# Antibody substitutions at a charged and aromatic site on a DUF433 protein

The site on this DUF433 domain-containing protein from Cyanobacteriota posed a mixed chemical problem. Its helices and loops placed aromatic and aliphatic side chains beside charged groups and exposed backbone, so an antibody Fv had to cover nonpolar surface while satisfying polar neighbors. All structures and binding outcomes here were computed, with no measurements behind them.

Target sequence: MTMKELEKKLLALTPSEKSQAIQLLVESLSNTWQGIEKTQGVCGGDARIAKTRIPIWSLVNYRIMGANDVRILQEFPHLSAADLANAWAYAEAHPEEIQAAIARNEEP

Starting Fv: VH: QVQLVQSGAEVKKPGASVKVSCKAFGYTFTWHDIHWVRQAPGQGLEWVGWINTESGRTNYAQKFQGRVTMTRDTSISTAYMELSRLRSDDTAVYYCARDSGDIDYFDIWGQGTMVTVSS VL: DIQMTQSPSSVSASVGDRVTIACRASESIDDDLNWYQQRPGKAPQLLIYAADNLESGVPSRFSGSGSGTDFTLTINSLQPEDFATYYCQQLEGYIATFGGGTKLEIK

Predicted structure:
């Protein structure tokens, strides 16, 4: 969909629909975390380190199994210490999301 | 030193099965998935399948469905590929390859296992 | 399944030449495309990941471009060690497909 097509659809909304769309977009932006992305079709839509296919729930599992940041960075050379710091901050702020993702990926 | 070491060459007759092993060294085996790729003499690379080393889940190329089984033993950091009902056109070098895990590409390859199928 | 079509199947070139190798996917794969170099008797080695990112240690004369369905690998100023076979690969987690390969021969 082009930006011209999107503009046309947005301007055709009723005032009530515009208000709802604004609120949806504001809520979407408020969930933006530095260095963390959610993309449909990538890692099943789970939160991941931006520009990688490493979901946050995997990193949390590695930490639970006793891995420290040094070991993780050695195993994944495209990650930075800043990437891990962002991942840990995200996990700390979203513990139920991460636990649910772990549970989904450990069930047969 | 990170490496994948495969079992030795095999000579088989048509209709037999072959099981190739791929042992991982120097890294955490269950943190990286394993793919299998084959290459017939003078031909290109052909993907055979994938195994999630932690869960044991697999996915096979359509061509090999029903003839290939991929397994792993996490206690000895080893992946296996078994190909059954062998035919002469299964003659190839079979590679295991590690998925990098952070970016999707194969960063470590085994040395290859030559499987020859002849009457 | 996604099919990857590589062209040409072989190319002859001289040291110092610029060579371009094409890879086409049967459907959009965004930038999920890798390029490998394989010397005879050896396992492939990664050159480019995610369409245009140069792997560490790979000379800057290699570059990748493209997205969606059409991708290219370019080698500027060929060196003797660049004569090998090149493969593109689509990889999306648990599914991979290789192109047919391009053999780069001297002269």
């Amino acid at each position: 969909m082009t930006m011209k097509e999107l503009e046309k659809k947005l301007l055709a909304l009723t005032p009530s629909e515009k208000s709802q769309a604004i609120q949806l977009l504001v809520e979407s932006l408020s969930n933006t975390w530095q260095g963390i992305e959610k993309t449909q079709g990538v890692c099943g839509g789970d939160a991941r380190i931006a520009k990688t296919r490493i979901p946050i729930w995997s990193l949390v599992n590695y930490r639970i199994m006793g891995a420290n940041d040094v070991r993780i960075l050695q195993e994944f050379p495209h990650l930075s210490a800043a990437d891990l710091a962002n991942a840990w901050a995200y996990a700390e702020a979203h513990p139920e999301e991460i636990q649910a993702a772990i549970a989904r990926n450990e069930e047969p | 030193q990170v490496q994948l070491v495969q079992s030795g060459a095999e000579v088989k007759k048509p209709g037999a099965s072959v099981k190739v092993s791929c042992k991982a060294f120097g890294y955490t085996f269950t943190w990286h998935d394993i793919h299998w790729v084959r290459q017939a003499p003078g031909q290109g690379l052909e993907w055979v399948g994938w195994i999630n080393t932690e869960s044991g889940r697999t996915n096979y190329a359509q061509k090999f469905q029903g003839r290939v089984t991929m397994t792993r033993d996490t206690s000895i950091s080893t992946a296996y590929m078994e190909l059954s009902r062998l035919r002469s056109d299964d003659t190839a070098v079979y590679y295991c390859a590690r998925d990098s895990g952070d970016i999707d590409y194969f960063d470590i390859w085994g040395q290859g296992t030559m499987v020859t199928v002849s009457s | 399944d996604i099919q990857m079509t590589q062209s040409p199947s072989s190319v002859s070139a001289s040291v110092g030449d610029r060579v371009t190798i094409a890879c086409r996917a049967s459907e959009s794969i965004d930038d999920d495309l890798n390029w490998y170099q394989q010397r005879p008797g050896k396992a492939p080695q990664l050159l480019i990941y995610a369409a245009d990112n140069l792997e560490s240690g790979v000379p800057s004369r290699f570059s990748g471009s493209g997205s969606g369905t059409d991708f290219t690998l370019t080698i500027n100023s060929l060196q003797p060690e660049d004569f090998a076979t090149y493969y593109c690969q689509q990889l999306e987690g648990y599914i991979a497909t290789f192109g047919g390969g391009t053999k780069l021969e001297i002269k």

Numbering is sequential along each chain. Antibody residues are labelled VH or VL, and unlabelled residues belong to the target. Each variant was compared with its parent sequence, the best design up to that point.

## 1. VH E54→Y

VH E54, in CDR-H2, had no steady target contact. With tyrosine, predicted affinity improved, and the variant became the parent sequence. The new side chain hydrogen-bonded to N61 and lay against E106, while VH R57 gained a bond to the R104 backbone. The ring and hydroxyl probably put an idle position to use.

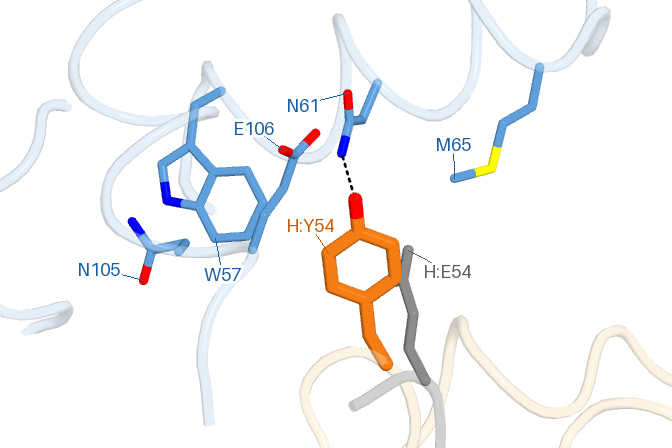
VH E54→Y, with the old side chain gray, the new one orange, and target W57, N61 and E106 among the residues in blue. These views use one predicted model apiece and draw its polar contacts as dashes; a bond that most other predictions lack is treated as absent in the text.

## 2. VH D102→Y

VH D102, in CDR-H3, paired backbone to backbone with R53, contacted I54, F76 and H78, and hydrogen-bonded to the H78 side chain and backbone. The tyrosine variant was predicted to be a far worse binder and was dropped. It could not be placed reliably, possibly because a bulky ring did not fit this close polar network.

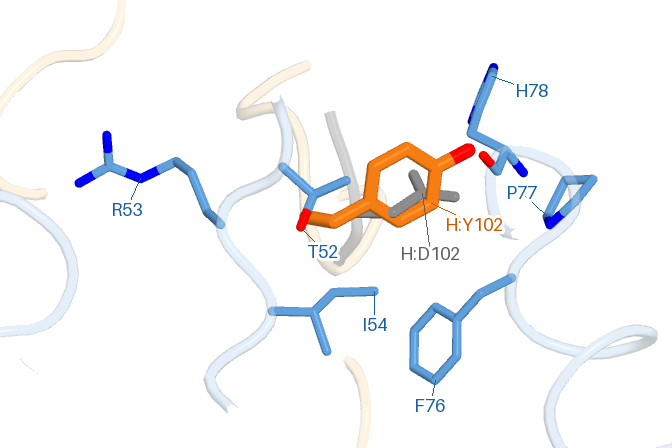
VH D102→Y laid onto the parent's pose, near target R53, I54, F76 and H78.

## 3. VH W31→F

VH W31, in CDR-H1, rested against Y62, A67, R71, I72, E75 and F76. Following the substitution, the Fv was expected to bind much less tightly, so tryptophan stayed. No dependable binding geometry emerged. Phenylalanine may have been too small to span this broad patch.

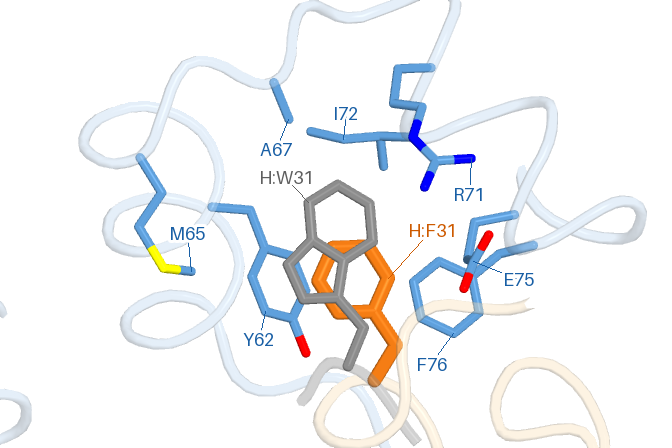
VH W31→F among target Y62, A67, R71, I72, E75 and F76.

## 4. VH G101→Y

VH G101, in CDR-H3, only grazed R53, I54 and F76. The modelled interface was less stable with tyrosine, and glycine was kept. Tyrosine contacted R53 and I54 and took over the R53 backbone bond from VH D102, which also lost I54. VH H32 and VL G93 gained hydrogen bonds, so the contacts did not readily explain the decline.

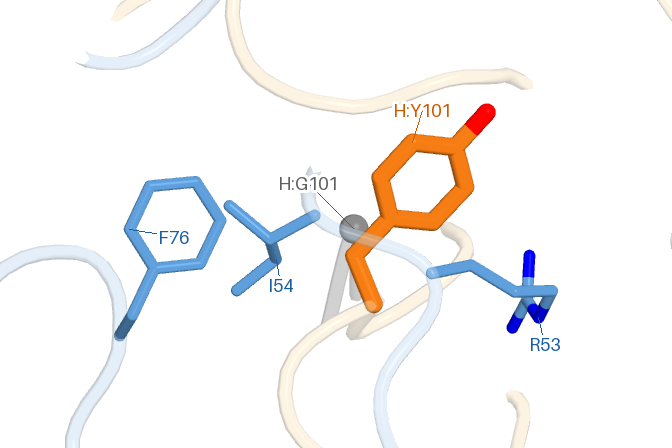
VH G101→Y beside target R53, I54 and F76.

## 5. VH D104→Y

VH D104, in CDR-H3, lay against R53 and formed a salt bridge with it. Predicted binding moved sharply downward, and the parent sequence stood. The variant had no reliable pose, but removing a negative charge beside the arginine was a likely cause.

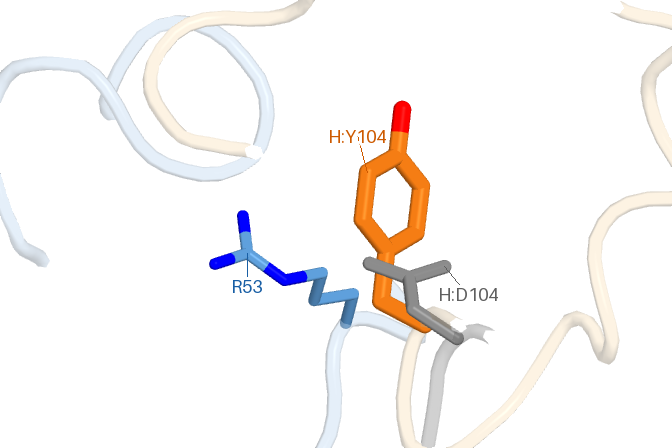
VH D104→Y beside target R53.

## 6. VH S55→N

VH S55, in CDR-H2, made marginal contact with N105 and E107. Computed affinity rose over the parent sequence, and asparagine was carried forward. It hydrogen-bonded to the N105 backbone, which its longer amide side chain presumably reached more easily. Elsewhere, VH H32 gained packing against E75, while VH T28 lost a hydrogen bond to that residue.

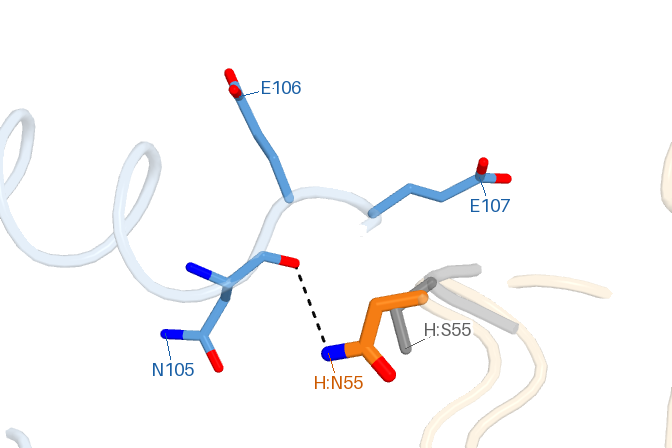
VH S55→N near target N105, E106 and E107.

## 7. VH Y54→K

In the current parent sequence, VH Y54 contacted W57, M65 and E106 and hydrogen-bonded to N61. Lysine gave a much poorer predicted binder and was discarded. It merely brushed N61 and M65, suggesting that a flexible cation could not replace the flat ring and its hydroxyl.

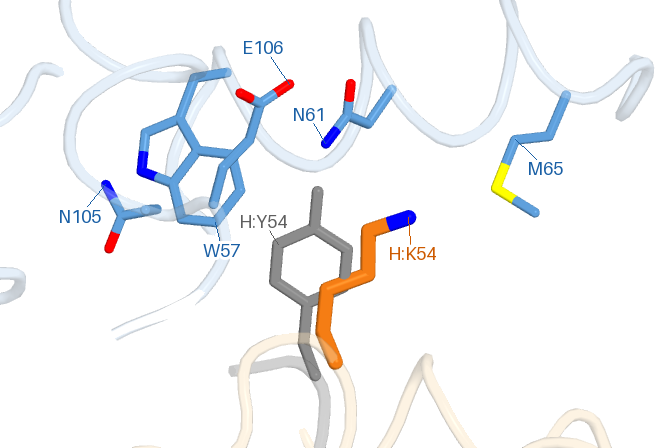
VH Y54→K near target W57, N61, M65 and E106.

## 8. VH S100→L

VH S100, in CDR-H3, scarcely reached F76. With leucine, the Fv was predicted to bind more tightly, and this became the parent sequence. Leucine settled against P77, probably adding useful nonpolar contact, and VH T28 and VH H32 gained hydrogen bonds to E75. The R53 backbone bond shifted from VH D102 to VH G101, while packing was lost between VH D102 and I54 and between VH D104 and R53.

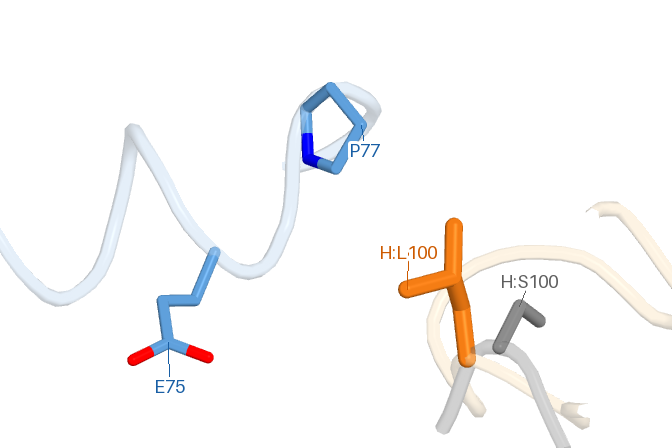
VH S100→L beside target E75 and P77.

## 9. VH N55→S

This reversion replaced the CDR-H2 amide that bonded to the N105 backbone. The resulting interface was computed to be less stable, so asparagine remained. Serine only skimmed N105 and E107, and VH R57 lost a bond to the E107 backbone. Serine again appeared too short for the position.

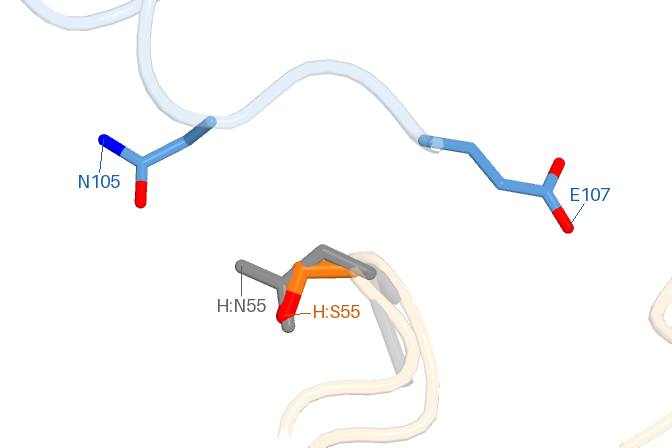
VH N55→S near target N105 and E107.

## 10. VH I103→Q

VH I103, in CDR-H3, leaned against H78. Predicted binding fell steeply with glutamine, which was not retained. The new side chain lay against R53 and I54 instead. Despite some new contacts elsewhere, the VH D99 salt bridge to R53, the VH L100 contact with P77 and a VH H32 bond to the E75 backbone disappeared. A branched nonpolar residue may have helped seat the loop.

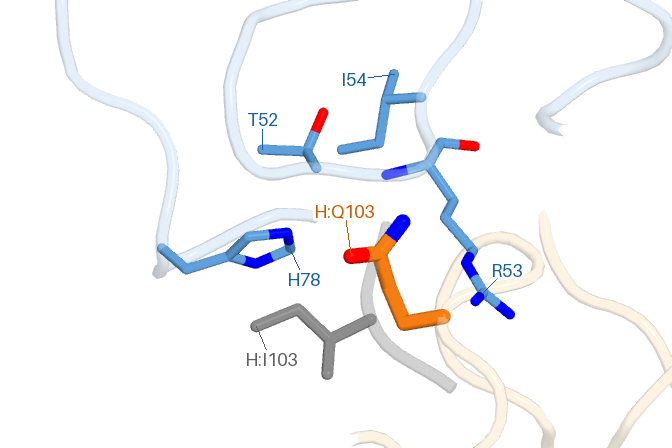
VH I103→Q, with the parent laid onto the new pose, near target R53, I54 and H78.

## 11. VH Y105→N, VL G93→N and VL Y94→I

VH Y105, in CDR-H3, touched and hydrogen-bonded to H78. In CDR-L3, VL G93 had no steady contact, while VL Y94 bonded to the C43 backbone and lay against R53. Predicted affinity improved over the parent sequence, and all three substitutions were kept.

VL N93 hydrogen-bonded to the G41 backbone, contacted V42 and bonded to R53 through its own backbone. VH D33 also gained a salt bridge to R53. However, VH N105 had no consistent partner, and VL I94 hardly touched R53. The gains apparently outweighed the losses, but no single substitution could be credited.

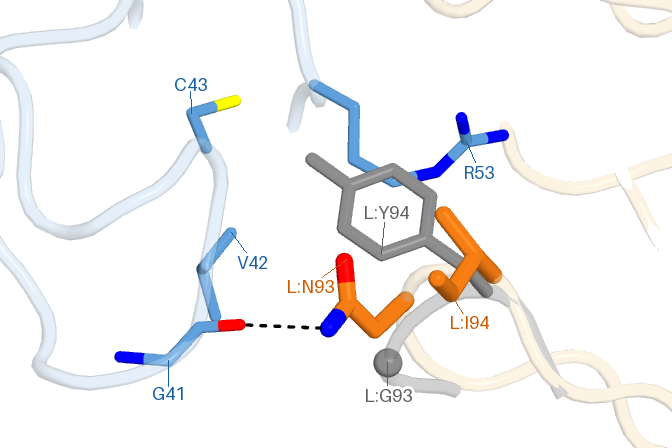
VL G93→N and VL Y94→I near target G41, V42, C43 and R53.

## 12. VH W31→Y

VH W31 still covered Y62, A67, R71, I72, E75 and F76. The tyrosine variant was modelled as a worse binder and was set aside. It kept Y62, E75 and F76 but lost the rest, and VH R57 lost its contacts with the E107 backbone and P108. As with phenylalanine, a single ring seemed insufficient.

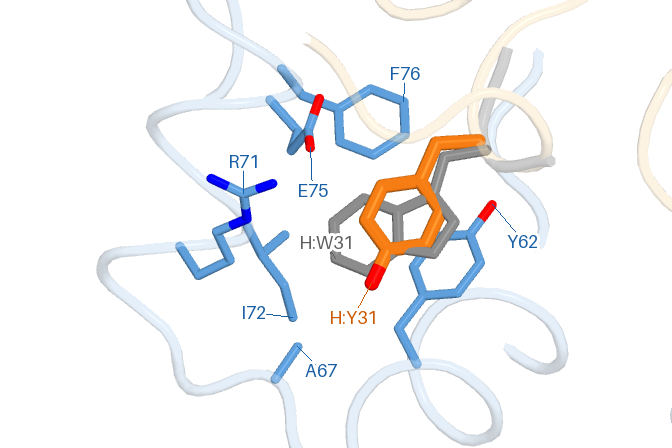
VH W31→Y among target Y62, A67, R71, I72, E75 and F76.

## 13. VH D33→Y

VH D33, in CDR-H1, formed a salt bridge with R53. After the substitution, the Fv was expected to bind less tightly, and aspartate was retained. Tyrosine found no steady partner, and VL N93 lost its contacts with G41, V42 and R53. The carboxylate may have helped position the arginine for both chains.

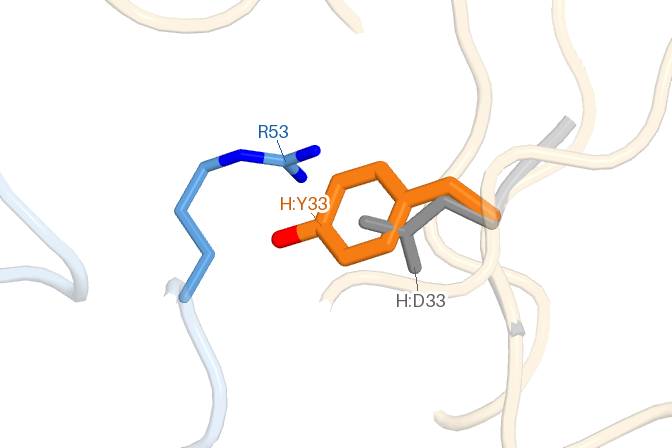
VH D33→Y beside target R53.

## 14. VH N55→D

VH N55 hydrogen-bonded to the N105 backbone. The predicted interface was less stable with aspartate, leaving the parent sequence unchanged. Aspartate only grazed E107, and VH R57 lost its bonds to N105 and the R104 and E107 backbones. Although similar in size, aspartate lacks the amide's hydrogen-bond donor and may have been repelled by E106 and E107.

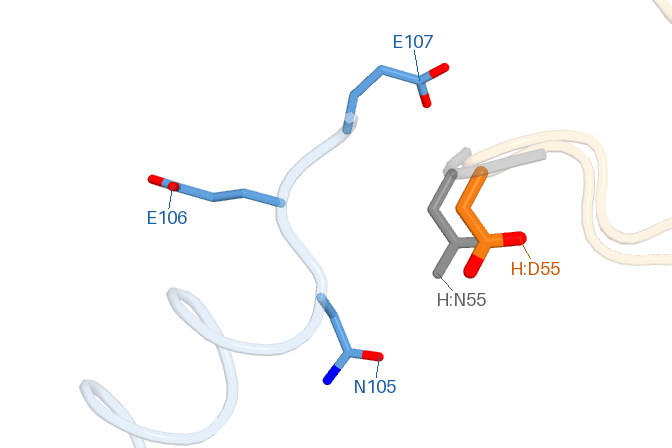
VH N55→D near target N105, E106 and E107.

## 15. VH N55→K

Lysine replaced the same amide and its bond to the N105 backbone. Computed binding moved downward, and the variant was dropped. Lysine lay against N105 without hydrogen-bonding, and VH R57 again lost its bonds to R104, N105 and E107. With both charges disfavored, hydrogen-bond geometry seemed to matter more than charge.

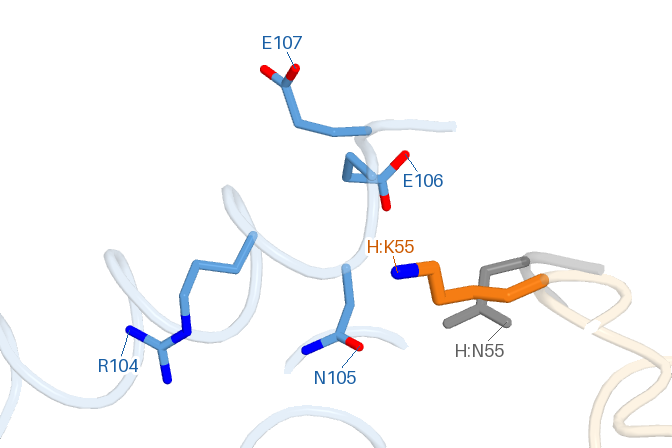
VH N55→K near target R104, N105, E106 and E107.

## 16. VH Y54→E, VH I103→V and VL Y49→H

VH Y54 contacted W57 and bonded to N61, while VH I103 and the framework residue VL Y49 both rested against H78. Predicted affinity diminished, and the parent sequence was kept.

VH E54 still touched W57 but bonded to S58, VH V103 preserved the H78 contact, and VL H49 nearly lost it. VH N55 switched from the backbone of N105 to its side chain, and VH R57 lost its bonds to the R104 and E107 backbones. A disturbed CDR-H2 network may have contributed, but the three effects could not be separated.

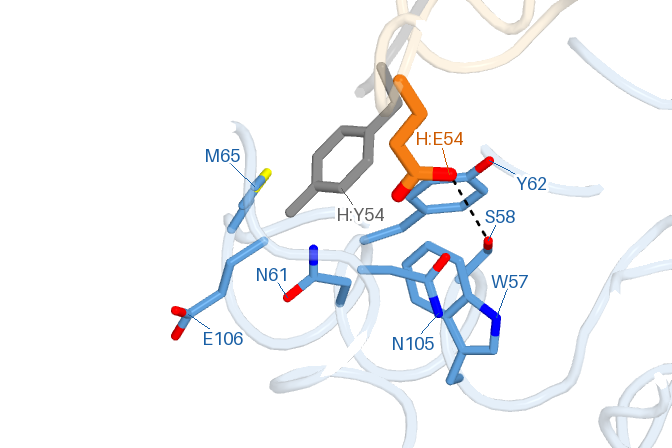
VH Y54→E near target W57, S58, N61 and N105.

## The final design and what the target favored

The best design was variant 11, which was predicted to bind far better than the starting Fv and had a confidently modelled interface. It carried VH E54→Y, VH S55→N, VH S100→L, VH Y105→N, VL G93→N and VL Y94→I.

Final Fv: VH: QVQLVQSGAEVKKPGASVKVSCKAFGYTFTWHDIHWVRQAPGQGLEWVGWINTYNGRTNYAQKFQGRVTMTRDTSISTAYMELSRLRSDDTAVYYCARDLGDIDNFDIWGQGTMVTVSS VL: DIQMTQSPSSVSASVGDRVTIACRASESIDDDLNWYQQRPGKAPQLLIYAADNLESGVPSRFSGSGSGTDFTLTINSLQPEDFATYYCQQLENIIATFGGGTKLEIK

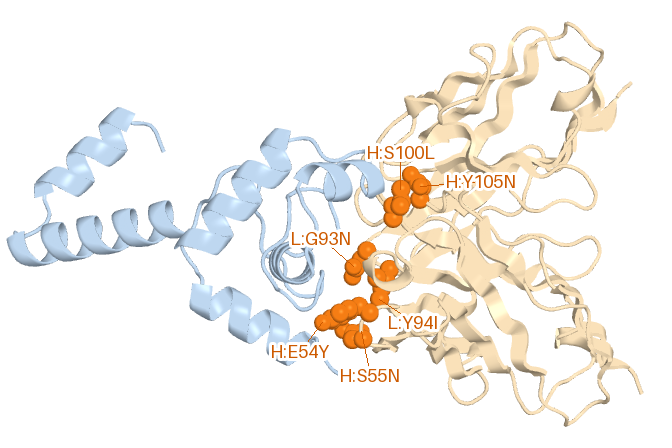
The final complex, with the target pale blue, the Fv pale orange and the side chains changed from the start as orange spheres.

The predictions favored tryptophan at VH 31 to cover the patch around Y62, I72 and F76, flanked by hydrogen bonds from VH T28 and VH H32 to E75. Around R53, they favored aspartates at VH 33, VH 99 and VH 104, with backbone pairing from VH G101. The stretch from F76 to H78 suited a compact polar VH D102 between nonpolar VH L100 and VH I103. In CDR-H2, the preferred residues were tyrosine at VH 54, against W57 and N61, and a neutral amide at VH 55, holding the target's C-terminal backbone alongside VH R57. VL N93 extended the interface to G41 and V42, although it was tested only in combination.

The changes the predictions disfavored were smaller rings at VH 31, tyrosine in place of VH G101 or the tested aspartates, glutamine at VH 103, serine at VH 55, and charged side chains at VH 54 or VH 55.